The chemical problem at this site was how to hold on to a surface that is mostly polar. Acidic and basic side chains lie among loops with exposed backbone, and greasy footholds are scattered. A binder has to replace the water on those polar groups with partners that suit them.

The target was an FCP1 homology domain-containing protein from the Microgenomates group: MAKNIQLKLISDFNGVIFDMGAGALRADLVELYQKIADHHEIFLFTEGTNYQLANVYETVTELFDKVYESTDIGYLKNDPEAYRWIASDLNVQTGDLVFVDDSIERVEAAKMAGAQVFHVTSIDALKEFLEHLFIENSDEKSE

The starting design was a helical minibinder of 81 residues: MIEEVVKVLSKRLSDEELKFILEEFKKYVDMLLKRGLLKEGMKFKDLTEEQKKIFKDFFFENIGGSYEAAEKLVKEFEAVQ

Folding the sequences together gives this model.
């Protein structure tokens, strides 16, 4: 009963779901995140990229269950407390969070707080990681 | 610190873009002050390397371009009288 873990995806915006070069959301990641959202809550965590976020805000609010911002919660993304705060807000354990970000410093902070993490160095690798964890019956990982 | 940002970026950004970045910058500074990661009255030239990295990251994410460009921008802020 206490072992029935529902993983929560915590995604970065810039350089992950948002293609900074194209100035647009990555259509392939939006599609994957929609599939994950069928069975899991998914969230965005940003440090304040409101200008770019404002341009795609309606799509983001339809896709994600909530958007967390460092300036609202009071913790930088390189602070392990940010992830403890988010877990508390969601009424889950930090081990129930799956944080994906292209910054190794931020990934290390989430890992230190007890979250599952993925350091995004390629979008294709991120997609494989997420498909294994959220689509291909991820219960092998955490029971 | 806002004064340095305005002096440098007002020559590069439209008024609308500058307004957006300054609003975010003010929130960011307020958060850092509350967390003890910054002290009242500091200028960019007073920052430690760790503090400068925080601001390099901020400008990289909020203006875009390369991280090298964000580093150069912070150096320009340091040079403001």
């Amino acid at each position: 009963m206490a072992k029935n873990i529902q993983l929560k995806l915590i995604s970065d915006f810039n350089g992950v779901i948002f293609d900074m070069g194209a100035g647009a959301l990555r259509a392939d990641l939006v599609e994957l995140y929609q599939k994950i959202a069928d069975h899991h809550e998914i969230f965005l965590f940003t440090e304040g990229t409101n200008y770019q976020l404002a341009n795609v805000y309606e799509t983001v609010t339809e896709l994600f269950d909530k958007v967390y911002e460092s300036t609202d919660i009071g913790y930088l993304k390189n602070d392990p407390e940010a992830y403890r705060w988010i877990a508390s807000d969601l009424n889950v354990q930090t081990g129930d969070l799956v944080f994906v970000d292209d910054s190794i410093e931020r990934v290390e902070a989430a890992k230190m707080a007890g979250a599952q993490v993925f350091h995004v160095t390629s979008i294709d690798a991120l997609k494989e990681f997420l498909e294994h964890l959220f689509i291909e019956n991820s219960d092998e990982k955490s029971e | 610190m806002i004064e340095e940002v305005v002096k440098v970026l007002s020559k590069r950004l439209s008024d609308e873009e500058l307004k957006f970045i300054l609003e975010e910058f003010k929130k960011y500074v307020d958060m850092l002050l509350k967390r003890g990661l910054l002290k009242e009255g500091m200028k960019f030239k007073d920052l430690t390397e760790e503090q400068k990295k925080i601001f390099k990251d901020f400008f990289f994410e909020n203006i875009g371009g390369s991280y090298e460009a964000a580093e150069k921008l912070v150096k320009e802020f340091e040079a403001v009288q």

Nothing here was measured at the bench; structures and binding effects alike were computed. At the start, the binder's second helix ran from the target's N50 and Y51 across to T71 and L76, while its third helix reached N14, E105 and R106. Each trial was made from the best design so far and compared with it.

The first trial was F60Y, and with it applied, contact with the target was expected to persist essentially unchanged. The binder's F60 had only grazed the target's M20. Tyrosine packed against it, and binder E61 gained packing on the target's R106, but the extra contact brought no evident benefit. The starting design stayed.

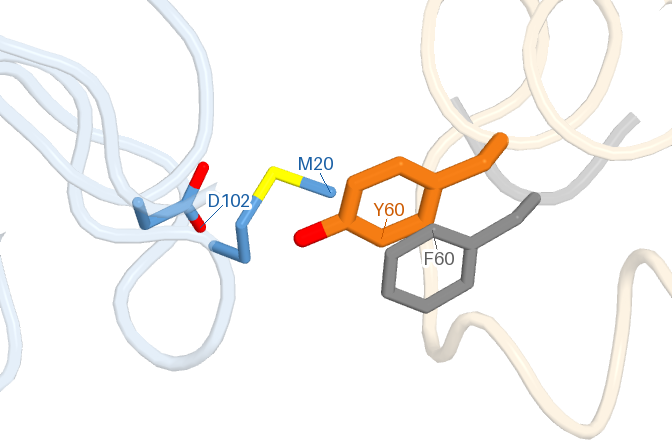
F60Y is shown near the target's M20 and D102, with the old side chain gray, the new one orange and target residues blue. Only one of the repeated predictions is pictured each time, with dashes for its possible hydrogen bonds; the text counts only contacts that most of the models share.

With M31V and E61H together, predicted binding weakened. Binder M31 had lain across the target's S70, G74 and L76, and E61 had made a backbone hydrogen bond to N14 and a salt bridge with R106. Valine has less reach and histidine lacks the negative charge. Either could have mattered, but the variant had no reliable pose to inspect.

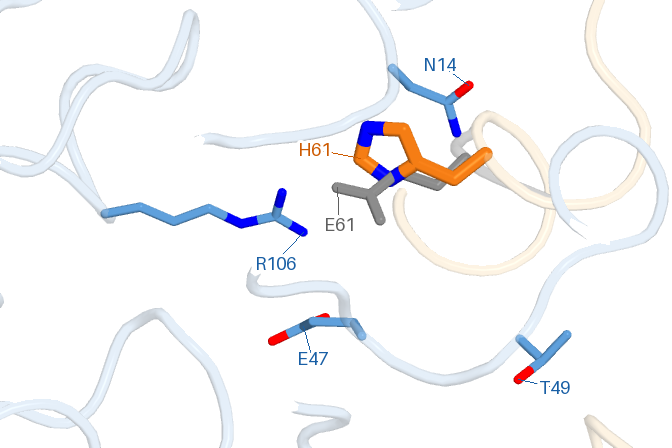
E61H is shown with the target's N14, E47, T49 and R106.

After E24M, the computed affinity was about the same. The binder's glutamate had packed and hydrogen-bonded with the target's N50, whereas methionine rested on G48 and T49. New packing may have offset the lost bond, and the mutation was not kept.

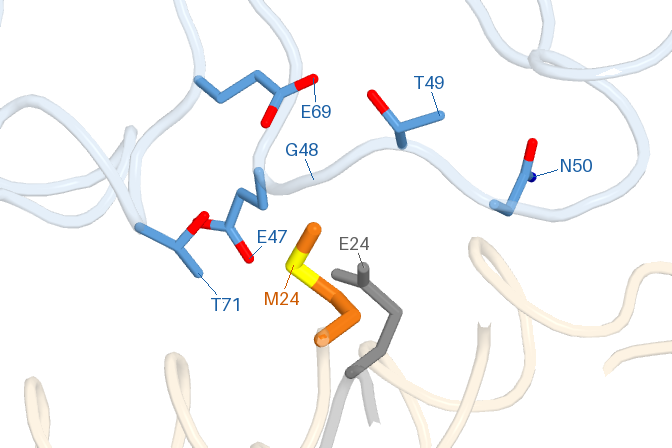
E24M is shown with the target's E47, G48, T49, N50, E69 and T71.

For L37F with E61K, the prediction was impaired binding. L37, in a binder loop, had been at the fringe of the target's L76. Lysine at 61 reversed the charge that had paired with the target's R106, a plausible source of trouble, although the paired mutations and an uncertain pose left the cause open.

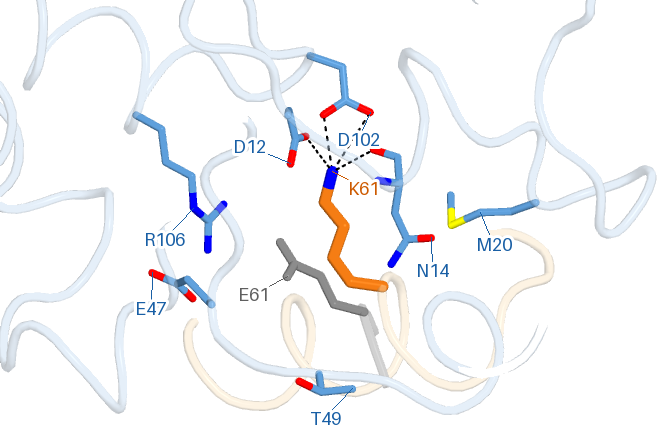
E61K is shown among target residues including D12, N14, E47 and R106.

When E49K was applied, contact with the target was expected to remain much as before. Neither side chain at this third-helix position touched the target steadily, which probably explains why a charge reversal was tolerated. Binder E24 gained a hydrogen bond to the backbone of the target's T49, but the starting design remained the best so far.

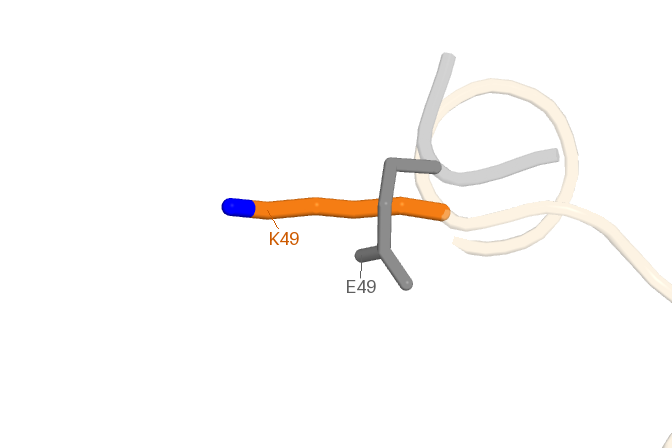
E49K is shown with no target residue close enough to draw.

With E17L, Y28E and I54Q, modelled binding weakened, and the binder could not be placed with confidence. Its E17 had only brushed the target's Y51, but Y28 had hydrogen-bonded to E47 and packed on T71 and L76, and I54 had also covered L76. Polar replacements may have left that leucine poorly covered, and put an acid near E47.

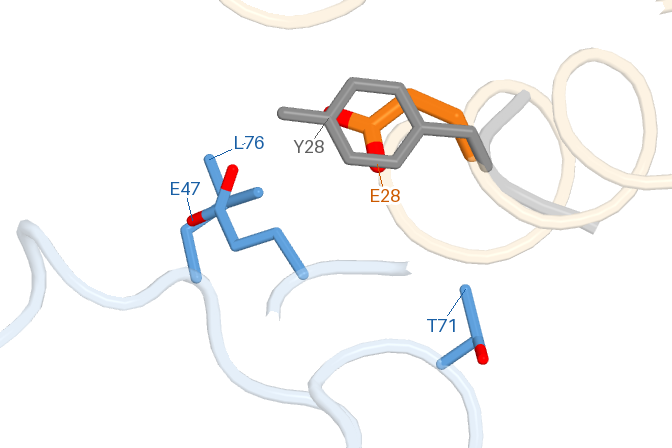
Y28E, laid onto the earlier design's pose, is shown with the target's E47, T71 and L76.

After E17S, F20Y and E61L, the predicted affinity was lower, again without a dependable pose. Serine shortened a marginal contact, tyrosine added a hydroxyl to the ring that had packed on the target's Y51, and leucine removed the charge facing R106. Losing the binder's acid at 61 was a recurring suspect, though never an isolated one.

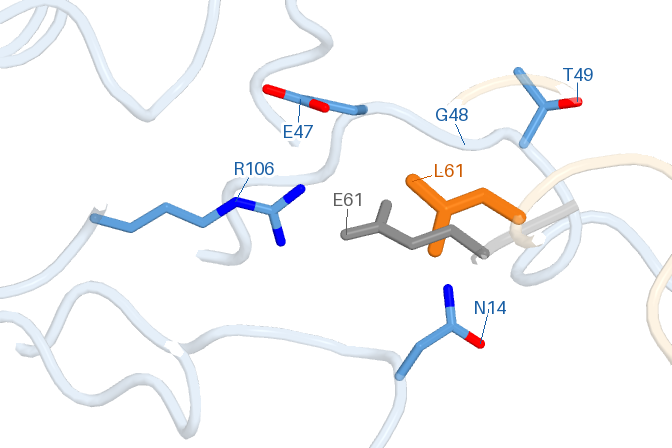
E61L is shown with the target's N14, E47, G48, T49 and R106.

For E24T, L32V and I54W, the calculation indicated impaired binding. Threonine shortened the side chain that had reached the target's N50. Binder L32 and I54 had both packed on the target's L76, and one shrank while the other grew much bulkier. That may have spoiled the fit, but no trustworthy pose emerged to show it.

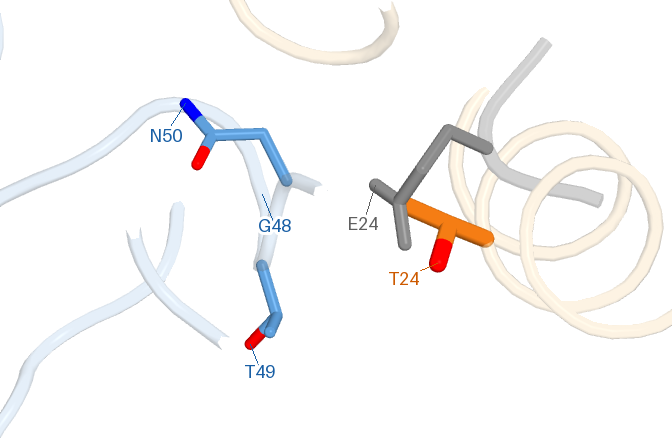
E24T is shown with the target's G48, T49 and N50.

When E24K and N62S were applied, contact with the target was predicted to strengthen. Binder residue 24 left the target's N50, packed on T49 and formed a salt bridge with E69. At 62, asparagine had hardly touched the target, whereas serine hydrogen-bonded to the T49 backbone. Binder F20 gained packing on Q52 and L53, and I21 on L53, while R35 lost its bond to the G74 backbone. Neither mutation could take sole credit, and both went into the new best design so far.

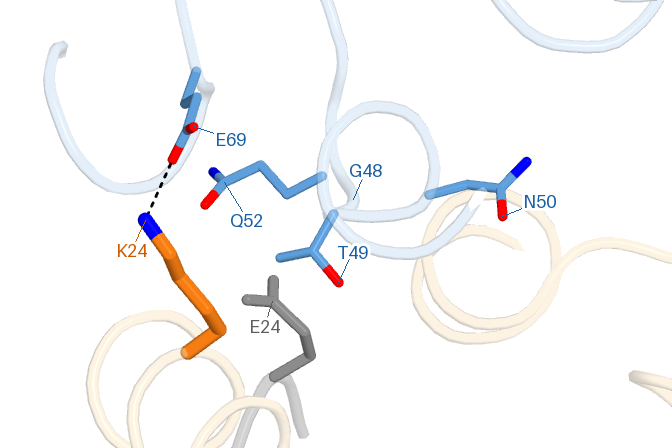
E24K is shown with the target's G48, T49, N50, Q52 and E69.

With D57E, predicted binding weakened. The binder's aspartate had by now paired with the target's R106 while sitting near the like-charged E47. Glutamate kept the salt bridge and escaped that neighbour, which looked favorable. However, binder F20 and I21 lost their packing on the Q52 and L53 patch. The longer side chain may have shifted the binder, at a cost that new contacts with Y51 and G74 did not repay.

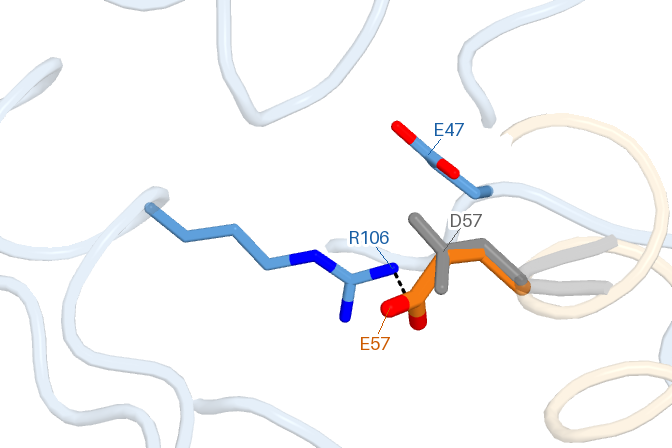
D57E is shown with the target's E47 and R106.

After F20I, the computed affinity was much higher. Isoleucine packed on the same target residues as phenylalanine had: T49, Q52 and L53. Elsewhere, binder K24 gained packing on T71 and Y28 on E47, while R35 regained the G74 backbone and lost a salt bridge with D79. The smaller, branched side chain probably let the helix seat better along its length. F20I was carried forward.

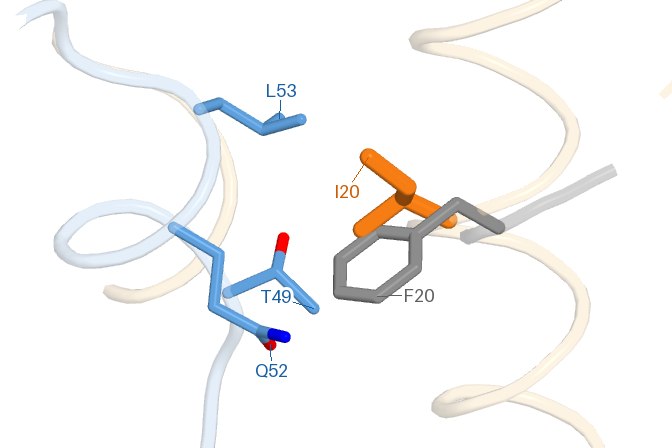
F20I is shown with the target's T49, Q52 and L53.

For S62N, a return to the original residue, the prediction was severely impaired binding. The binder's serine had nestled against the target's T49, with hydrogen bonds there and a backbone bond to N50. Asparagine bonded to E47 and T49 but gave up the N50 link, and packing was lost at binder I20, Y28 and M31. New hydrogen bonds elsewhere did not compensate, suggesting that this loop needed a small partner. Serine stayed.

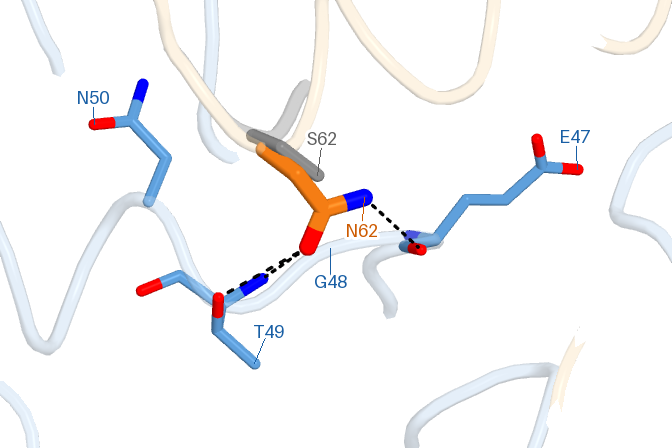
S62N is shown with the target's E47, G48, T49 and N50.

When Y28L, R35Q and E61D were applied, contact with the target was expected to strengthen. Binder L28 kept only the tyrosine's packing on the target's T71, and Q35 held the G74 backbone while releasing Y75. D61 retained the R106 salt bridge and the backbone bonds to E47, T49 and N50, but lost T46 and K77. Binder K27 gained a salt bridge with D72, while M31 and L32 each lost a packing contact. So many losses did not readily explain the gain, and no mutation was tested alone. All three joined the best design so far.

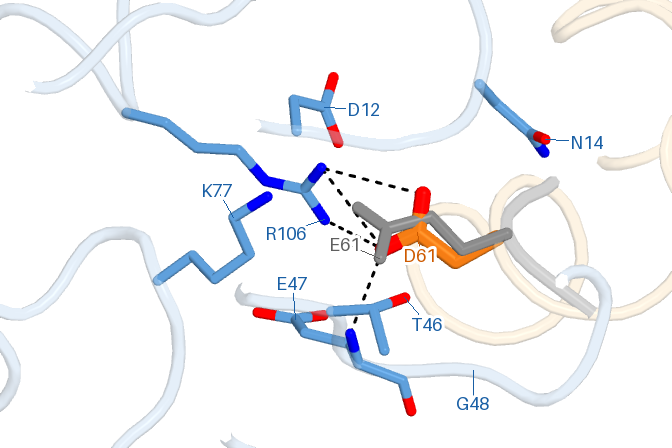
E61D is shown among target residues including D12, T46, E47, K77 and R106.

With I20T and K24Y, modelled binding weakened sharply. Threonine kept the target's T49 and L53 but lost Q52, and offered less nonpolar surface. Tyrosine hydrogen-bonded to Q52 and E69, yet gave up the lysine's salt bridge and its packing on T71. Binder S62 also lost its backbone bond to N50. Either mutation could have been responsible, and neither was kept.

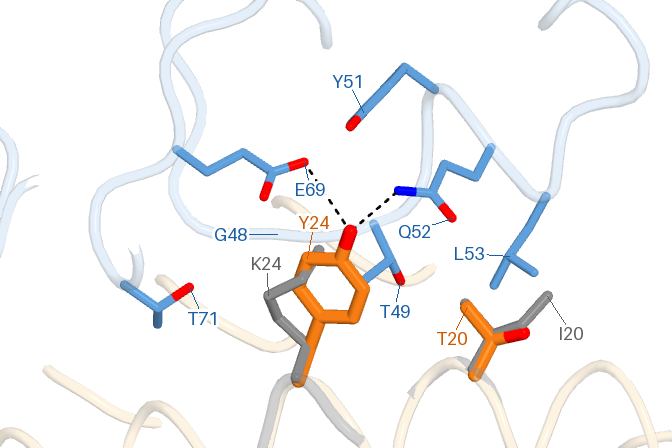
K24Y and I20T are shown among target residues including T49, Q52, L53, E69 and T71.

After E17Q and I21V, the predicted affinity was about the same. Both binder positions packed on the target's L53 before and after, so this edge apparently tolerated a lost charge and a slightly smaller side chain. The best design so far stood.

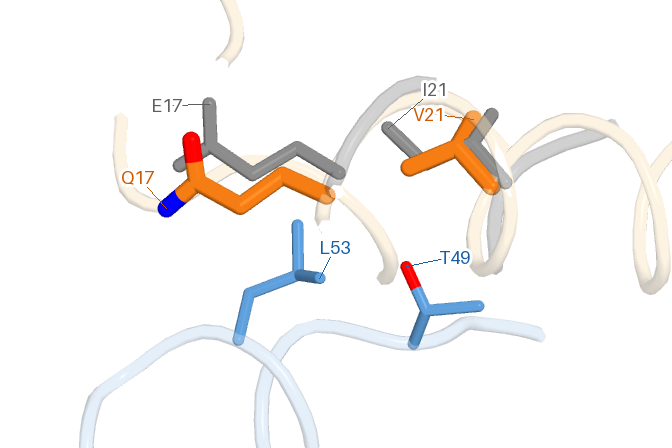
I21V and E17Q are shown with the target's T49 and L53.

For R12K, E17Q and I21V, the calculation gave essentially unaltered binding. Positions 17 and 21 again kept the target's L53. Residue 12, in the binder's first helix, made no steady target contact as either arginine or lysine, consistent with its having little effect. These mutations were also left behind.

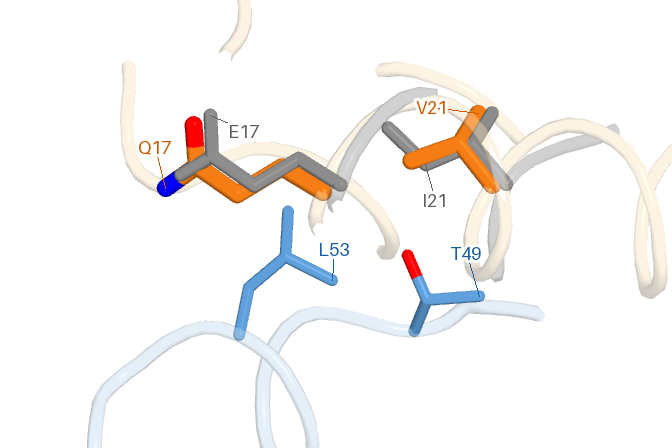
I21V and E17Q are shown in this variant beside the target's T49 and L53.

The best design overall carried F20I, E24K, Y28L, R35Q, E61D and N62S. It had a confidently modelled interface and was predicted to bind far better than the start.

Its sequence was: MIEEVVKVLSKRLSDEELKIILEKFKKLVDMLLKQGLLKEGMKFKDLTEEQKKIFKDFFFDSIGGSYEAAEKLVKEFEAVQ

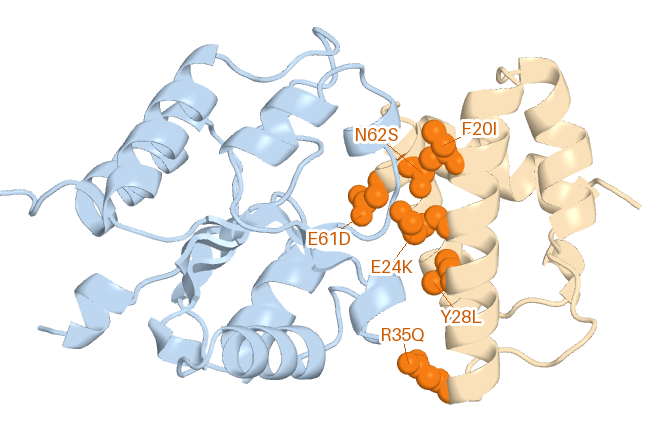
The final complex is shown with the target pale blue, the binder pale orange and side chains that differ from the start as orange spheres.

What did this target want? The predictions most clearly favored two compact binder residues: isoleucine at 20, on the target's T49, Q52 and L53, and serine at 62, against the backbone of T49 and N50. They also favored lysine at 24 facing E69 and an acid at 61 facing R106, although that evidence came from combined mutations. Around these, the best design placed nonpolar binder residues L28 on T71 and M31 and I54 on L76, with Q35 bonding to the G74 backbone, K27 paired with D72 and K53 with E105.

The predictions argued against phenylalanine at binder position 20, asparagine at 62 and glutamate at 57. More tentatively, they disfavored removing the acid at 61, disturbing several contacts around the target's L76 at once, or combining threonine at 20 with tyrosine at 24. Binder positions 12, 17, 21, 49 and 60 showed some latitude. Overall, they favored side chains sized to let both helices sit against the target, even when a larger one offered extra contacts of its own.